The target is a carrier domain-containing protein from Mycobacteriales.

Target sequence: MTADAAVAERVRKLVYAMAPDPQGPAEDSQRLIEDLGFDSLRLMELTVVLERSFGLPRYKPEQLVGVRRVGEVIALVATALAAGEQS

Starting antibody Fv, with VH and VL each numbered sequentially: VH: EVQLVQSGAEVKKPGASVKVSCKASGYNIIISMTHWVRQAPGQGLEWIGGIWLLLDETKYRQKFQGRVTMTADTSTSTVYMELSSLRSEDTAVYYCAREAVYETSGGKALVVDVWGQGTLVTVSS VL: DVQVTQSPSSLSASVGDRVTITCRSSQSTLDPNVRTYLSWYLHKPGKAPQLLIYEISNRFSGVPDRFSGSGSGTDFTLTISSLQPEDFATYYCMQIVGSRLTFGQGTKVEIK

A model of the two together, with the target as the first chain:
Amino acid sequence: MTADAAVAERVRKLVYAMAPDPQGPAEDSQRLIEDLGFDSLRLMELTVVLERSFGLPRYKPEQLVGVRRVGEVIALVATALAAGEQS
Amino acid sequence: EVQLVQSGAEVKKPGASVKVSCKASGYNIIISMTHWVRQAPGQGLEWIGGIWLLLDETKYRQKFQGRVTMTADTSTSTVYMELSSLRSEDTAVYYCAREAVYETSGGKALVVDVWGQGTLVTVSS
Amino acid sequence: DVQVTQSPSSLSASVGDRVTITCRSSQSTLDPNVRTYLSWYLHKPGKAPQLLIYEISNRFSGVPDRFSGSGSGTDFTLTISSLQPEDFATYYCMQIVGSRLTFGQGTKVEIK
Repeated sequence: MTADAAVAERVRKLVYAMAPDPQGPAEDSQRLIEDLGFDSLRLMELTVVLERSFGLPRYKPEQLVGVRRVGEVIALVATALAAGEQS
Repeated sequence: EVQLVQSGAEVKKPGASVKVSCKASGYNIIISMTHWVRQAPGQGLEWIGGIWLLLDETKYRQKFQGRVTMTADTSTSTVYMELSSLRSEDTAVYYCAREAVYETSGGKALVVDVWGQGTLVTVSS
Repeated sequence: DVQVTQSPSSLSASVGDRVTITCRSSQSTLDPNVRTYLSWYLHKPGKAPQLLIYEISNRFSGVPDRFSGSGSGTDFTLTISSLQPEDFATYYCMQIVGSRLTFGQGTKVEIK
């Protein structure tokens, strides 16, 4: 399993463990709110979980704009990890 | 309503172990971290460690490393702290407390907001 | 290891007095690379600690508005604007850093 695949798998696992309404097999196209049942509090909790699980700095609200689907959460984490490796 | 209810007082001899329970209601103990804090007579509050089931992580203050174990039973929503090789200076009130996420004007904050009632552990020969 | 130091260790005051307690931490809350949060607690013998202030300046639900918190970076203050008889207690600042909690040594407030 590649490093990128390992990150994606861990993000999926965490998102599904936190989802109020998990449905069927995990798909990266699923929407956090509409499909998985996240509300604003659970989304804030998810950011804490991701920050701690991957050792990331605190996300600012503007970094979360446009993050609606599981695949976009994966991309957010992958981008943050790539940025941290270069500094 | 979020609530933490701890097991009753314990009296132990030096060298024994104690296991304190903390039963949670009104929230998911898997998602929220649970901390353990103690206060010995005449002393301040002292963090012992915490357990976070979602990430399968435990963290212990170094002075307790090797003597403390934190576990949980998700089917009963109960967290446990076991302290071994007890000494007289381990006499204290032991608290469990949950860490929650609060919304603020600047985003979010981690807050230790709800505490158990405390469990007196007395270690005497 | 994070160090959190309170001042003073104890004080005596009369009802109606303004009381100020300070907290200094070796871990700045302004560090963009460290997830950290600062809170204040009240603790009375035989009772669980009570949250007063979270994230520097936010009053917890039900906390009277005579309690306020301020500060930035490494220096923080809890203020009680008009001390009441029920406010005698020991006060703690606490900082969360990397899932670890660090308490100050406490400030005992005695009412005359």

All structures and binding effects described here are computational predictions, not experimental measurements.

The first step, VL G98->D, replaces a CDR-L3 glycine that has no lasting contact with the target. The mutation is predicted to improve binding, and this variant becomes the working design. The aspartate only grazes target R52, whose salt bridge shifts from VH E99 to VH E57. Extra negative charge near this arginine may explain the gain.

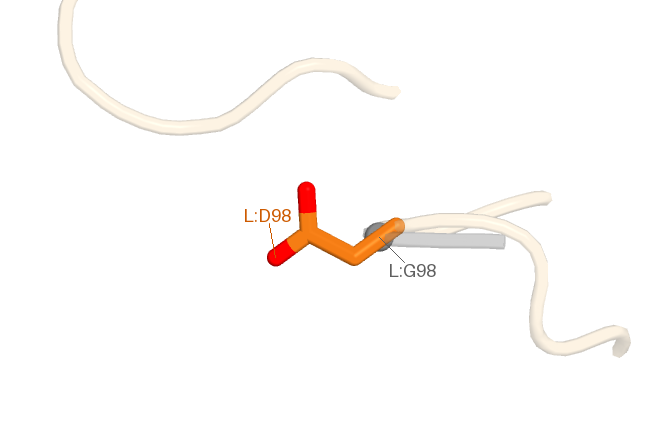
VL G98->D, with the old side chain gray and the new one orange; target residues, blue in close-ups, are too distant to appear. These views use one predicted model apiece and draw its polar contacts as dashes; the text counts only contacts that most of the models share.

VL T36->S trims a CDR-L1 threonine whose backbone hydrogen-bonds to target R58. Predicted binding is essentially unchanged, and threonine stays. Serine makes the same backbone bond, so the missing methyl group probably matters little.

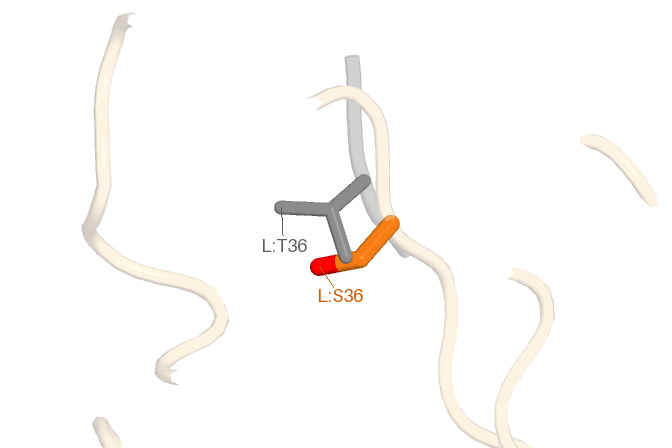
VL T36->S, with no target residue near enough to draw.

Next, VL R35->H replaces an arginine that rests against target E51 and R58 and hydrogen-bonds to the L56 backbone. Predicted binding is stronger, and histidine joins the working design. It preserves these contacts and adds packing against target R52. Removing a positive charge beside two target arginines plausibly eases repulsion.

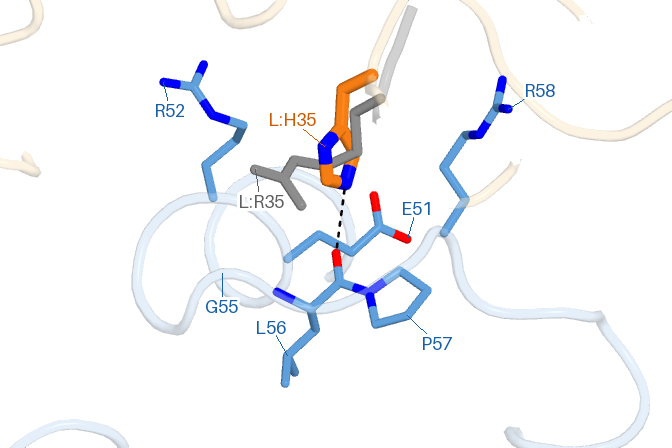
VL R35->H beside target E51, R52, L56 and R58.

VH L54->E, V101->H and L110->F are then made together. Originally, VH L54 lies against target L14, M18 and V49, VH V101 against M44, E45 and V48, and VH L110 against V48. The set is predicted to impair binding severely and is discarded. No reliable pose emerges, so new contacts are unknown, although burying polar groups against hydrophobic helix faces is probably costly.

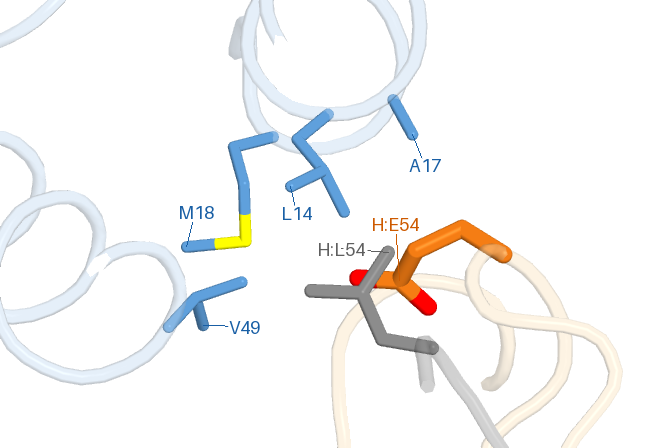
VH L54->E with target L14, A17, M18 and V49.

Another step combines VH G107->I, VH K108->F and VL S99->D. The glycine skims target M44, and the serine hydrogen-bonds to R52. The lysine contacts target V48, hydrogen-bonds to T47 and forms a salt bridge with E51. Predicted binding is weaker, and none is kept. The isoleucine brushes target R58, the aspartate pairs with R52, and the phenylalanine meets M44, T47, V48 and L64. Losing the lysine's polar bonds may outweigh these gains, though the mutations' effects cannot be separated.

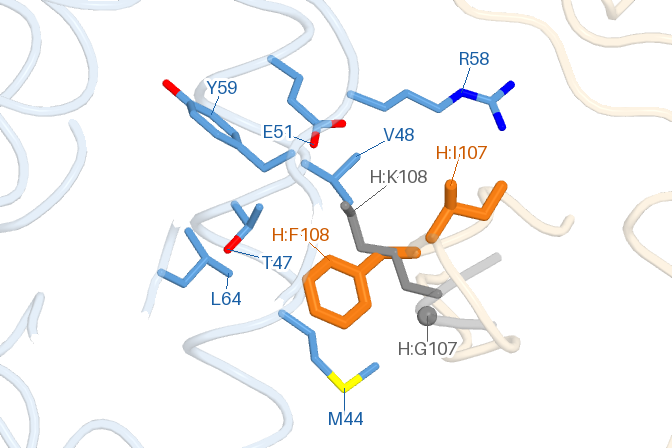
VH K108->F and G107->I near target M44, T47, E51 and R58.

In CDR-H2, VH L55->H replaces a leucine in light contact with target R10, L14, V49, R52 and S53. This is predicted to impair binding, so leucine remains. Histidine hydrogen-bonds to target R10 and leans on S53, which perhaps fails to repay the cost of fitting a rigid, polar ring here.

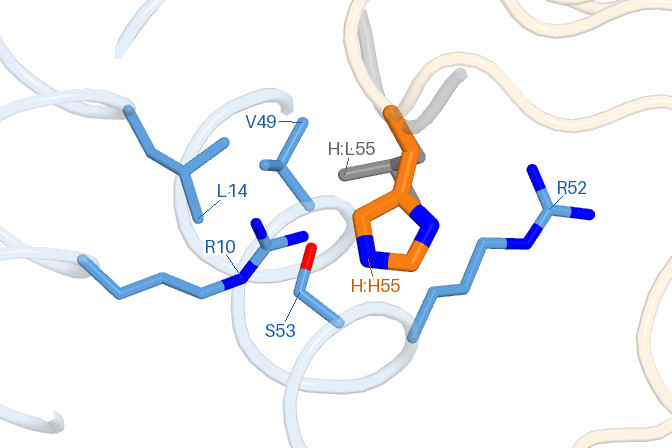
VH L55->H among target R10, L14, V49, R52 and S53.

VH K59->R alters a lysine that sits near the similarly charged target R52. Predicted binding holds level, and the mutation is left out. Arginine stays close to the same residue, presumably leaving any repulsion intact.

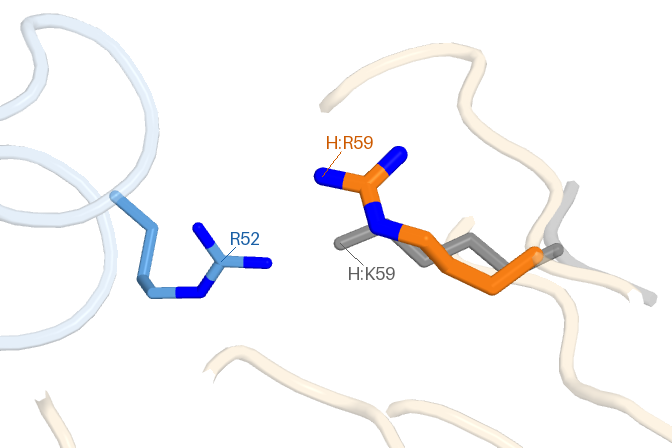
VH K59->R with target R52.

VL P32->R replaces a CDR-L1 proline that just reaches target P57 and R58. With little change in predicted binding, proline is retained. Arginine hydrogen-bonds to the backbone of target R58 and Y59 and lies along R58 and K60. Why these additions bring no benefit is unclear.

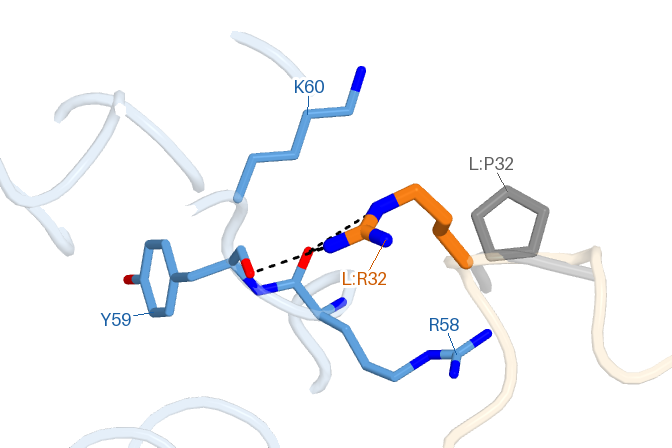
VL P32->R beside target R58, Y59 and K60.

VL P32->S puts a small polar residue in place of the same loosely engaged proline. Predicted binding is again comparable, and the working design stands. Serine makes a backbone-to-backbone hydrogen bond with target R58, and the position appears tolerant of quite different side chains.

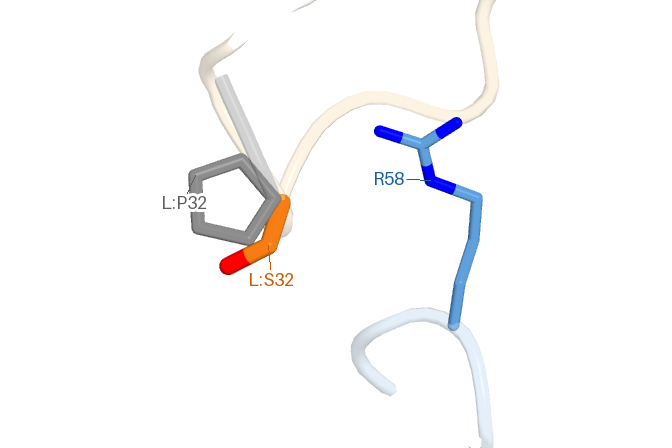
VL P32->S beside target R58.

VH L55->F returns to the leucine that skirts target R10, L14, V49, R52 and S53. Predicted binding is much weaker, and leucine is kept. Phenylalanine presses against target V49, R52 and S53, so the contacts alone do not explain the loss. Since histidine also fares poorly, the site may be ill-shaped for a ring of either polarity.

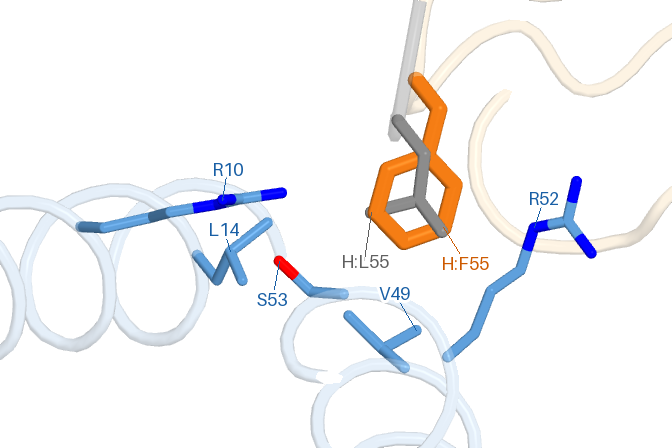
VH L55->F among target R10, L14, V49, R52 and S53.

The following step joins VH L54->V, VH L110->Y and VL T36->Y. The first leucine covers target L14, M18 and V49, the second touches V48, and the threonine now only grazes R58. Predicted binding weakens, and the set is dropped. Valine retains only target V49, while VH Y110 reaches V48 and R52 and VL Y36 skims R58. The shorter valine's lost hydrophobic coverage is a plausible cause, untested alone.

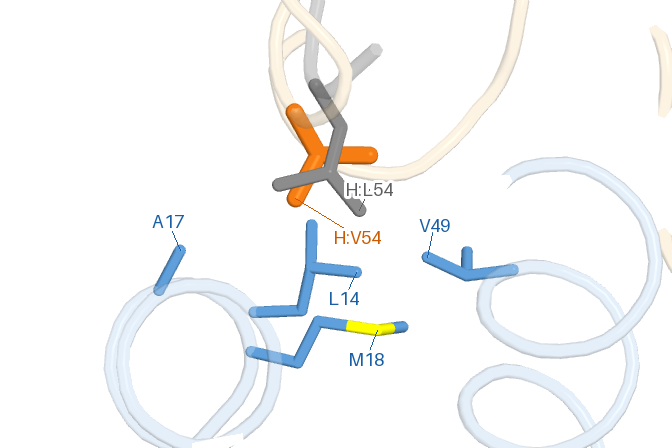
VH L54->V with target L14, A17, M18 and V49.

VL Y37->T removes a ring in marginal contact with target R58. The predicted effect on binding is neutral, and tyrosine stays. Threonine makes no persistent contact, suggesting that the ring contributes little in this design.

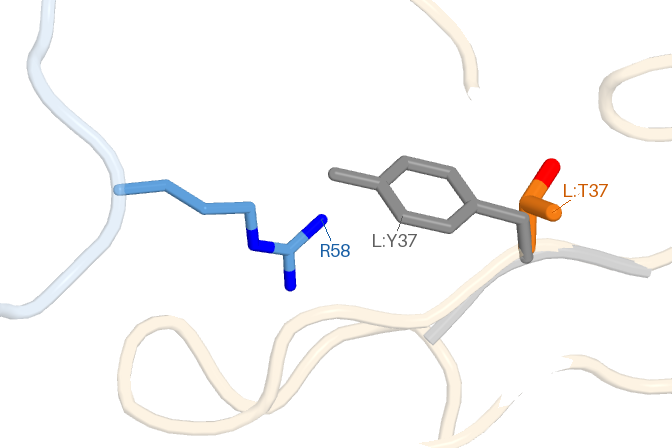
VL Y37->T beside target R58.

VH K108->F is next combined with VL T29->E and VL T36->A. The lysine engages target T47, V48 and E51, whereas both threonines only brush R58. Together they are predicted to impair binding, and none is adopted. Phenylalanine lies against target M44, T47 and L64 and makes a backbone hydrogen bond with R58, while neither new VL residue keeps a contact. The lost salt bridge to target E51 is again a possible cause, though not an isolated one.

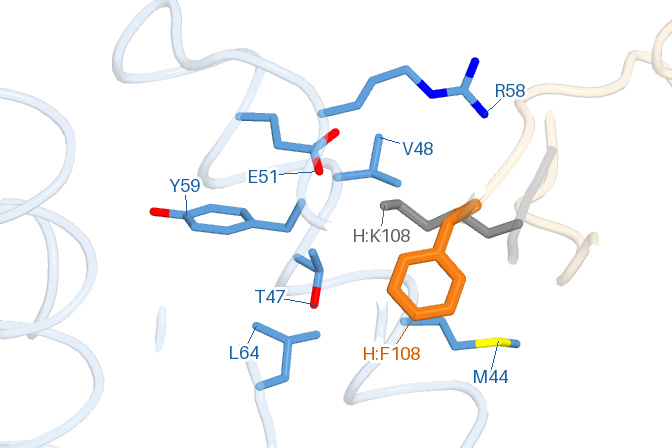
VH K108->F with target M44, T47, E51, R58 and L64.

VH L110->R, VL H35->W and VL D98->W form one step. The leucine sits on target V48, the histidine meets E51, R52, R58 and the L56 backbone, and the aspartate just reaches R52. Predicted binding falls sharply, leaving the working design as it is. The arginine still touches target V48, VL W35 contacts E51, G55, L56 and R58 without the backbone hydrogen bond, and VL W98 has no lasting contact. That missing bond and a more positive charge near the target's arginines could both contribute.

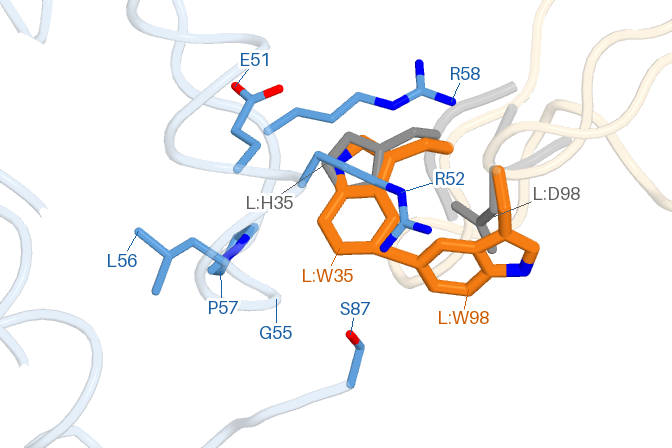
VL H35->W and D98->W with target E51, R52, G55, L56 and R58.

VH L55->Q is accompanied by VL P32->E and VL N33->M. All three original residues make only glancing contacts: the leucine with target R10, L14, V49, R52 and S53, the proline with P57 and R58, and the asparagine with P57. Predicted binding is weaker, so the set is not carried forward. Glutamine skims target R10, L14 and S53, glutamate skims P57, R58 and K60, and methionine settles against P57. Losing the nonpolar leucine may be responsible, but the contacts give no clear answer.

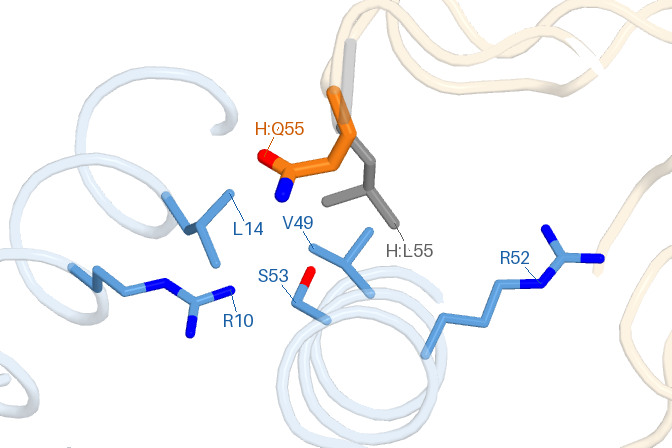
VH L55->Q among target R10, L14, V49, R52 and S53.

VH I29->F, S32->L and W52->I are introduced together. The two CDR-H1 residues have no persistent target contact, while the CDR-H2 tryptophan rests on target R52. The combination is predicted to improve binding, and all three enter the working design. VH L32 now reaches target V48, VH I52 maintains the contact with R52, and VH F29 stays out of contact. Nearby, VH I31 gains target E45, VH E99 regains its salt bridge with R52, and VH K59 is no longer close to that arginine. Fuller hydrophobic coverage and better charge pairing are likely reasons, although no single mutation can be credited.

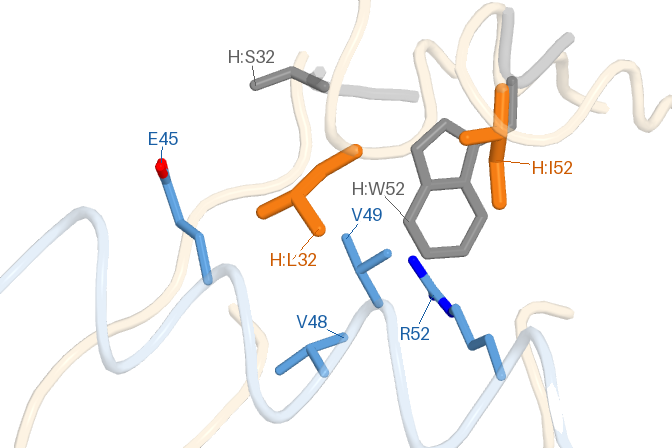
VH W52->I and S32->L with target E45, V48, V49 and R52.

VH K108->Y exchanges the CDR-H3 lysine that bonds to target T47 and E51, touches V48 and now has a backbone hydrogen bond with R58. Predicted binding is about the same, and lysine remains. Tyrosine lies against target V48 and R58, keeps the backbone bond and hydrogen-bonds to E51. Its hydroxyl, which phenylalanine lacks, may stand in for the lysine's charged tip.

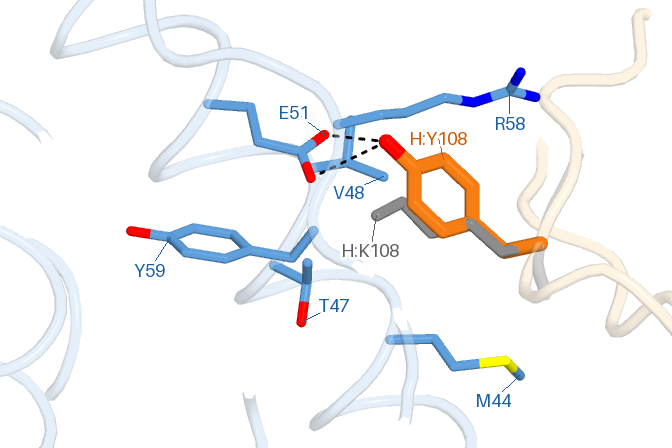
VH K108->Y with target T47, V48, E51 and R58.

VH L32->W enlarges the leucine that lies on target V48. This is predicted to impair binding greatly, and leucine stays. Tryptophan spreads over target E45, V48 and V49, but VH I31 loses R42 and E45, and VH L54 loses M18. The bulky ring probably pushes its neighbors off the helices.

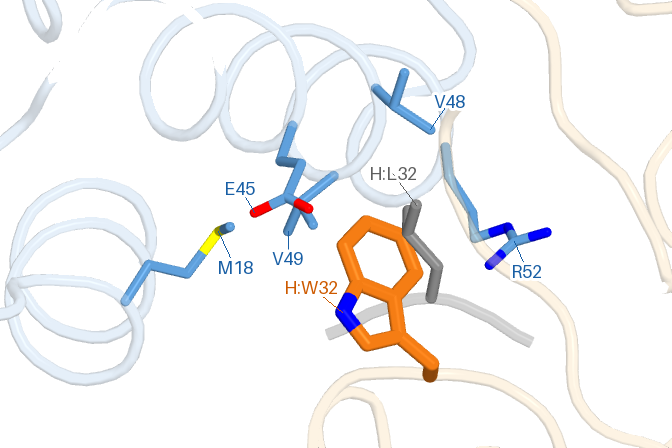
VH L32->W with target M18, E45, V48, V49 and R52.

The best design overall carries VL G98->D and R35->H together with VH I29->F, S32->L and W52->I. Its predicted binding is far stronger than that of the starting Fv, and its interface is modelled with confidence.

Final sequence: VH: EVQLVQSGAEVKKPGASVKVSCKASGYNFIILMTHWVRQAPGQGLEWIGGIILLLDETKYRQKFQGRVTMTADTSTSTVYMELSSLRSEDTAVYYCAREAVYETSGGKALVVDVWGQGTLVTVSS VL: DVQVTQSPSSLSASVGDRVTITCRSSQSTLDPNVHTYLSWYLHKPGKAPQLLIYEISNRFSGVPDRFSGSGSGTDFTLTISSLQPEDFATYYCMQIVDSRLTFGQGTKVEIK

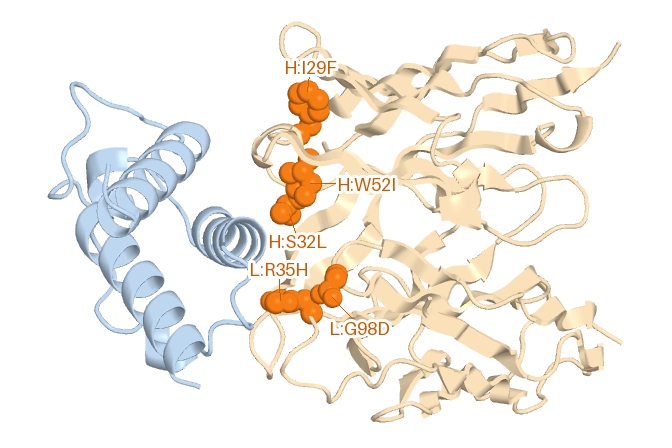
The final complex, with the target pale blue, the binder pale orange and side chains that differ from the start as orange spheres.

The predictions favor medium-sized aliphatic side chains against the target's helices. VH L54 covers target L14, M18 and V49, VH I31 meets M18, R42 and E45, VH L32 and L110 share V48, and VH V101 lies on M44 and E45. Fit appears to matter more than added contact, since rings at VH 55 and tryptophan at VH 32 each weaken predicted binding. Combinations that shorten or charge VH L54 are also disfavored.

Around target R52 and R58, the predictions favor acidic or neutral polar partners. VH E99 and VL E55 supply the respective salt bridges, VL D98 and S99 lie by R52, and histidine is preferred to arginine at VL 35. VH 108 seems to need a side chain that can bond to target E51, as lysine and tyrosine do, whereas VL 32, 36 and 37 tolerate the single mutations tried. The changes to avoid, on these predictions, are extra bulk or polarity on the hydrophobic patch, loss of the partner for target E51, and added positive charge near target R52.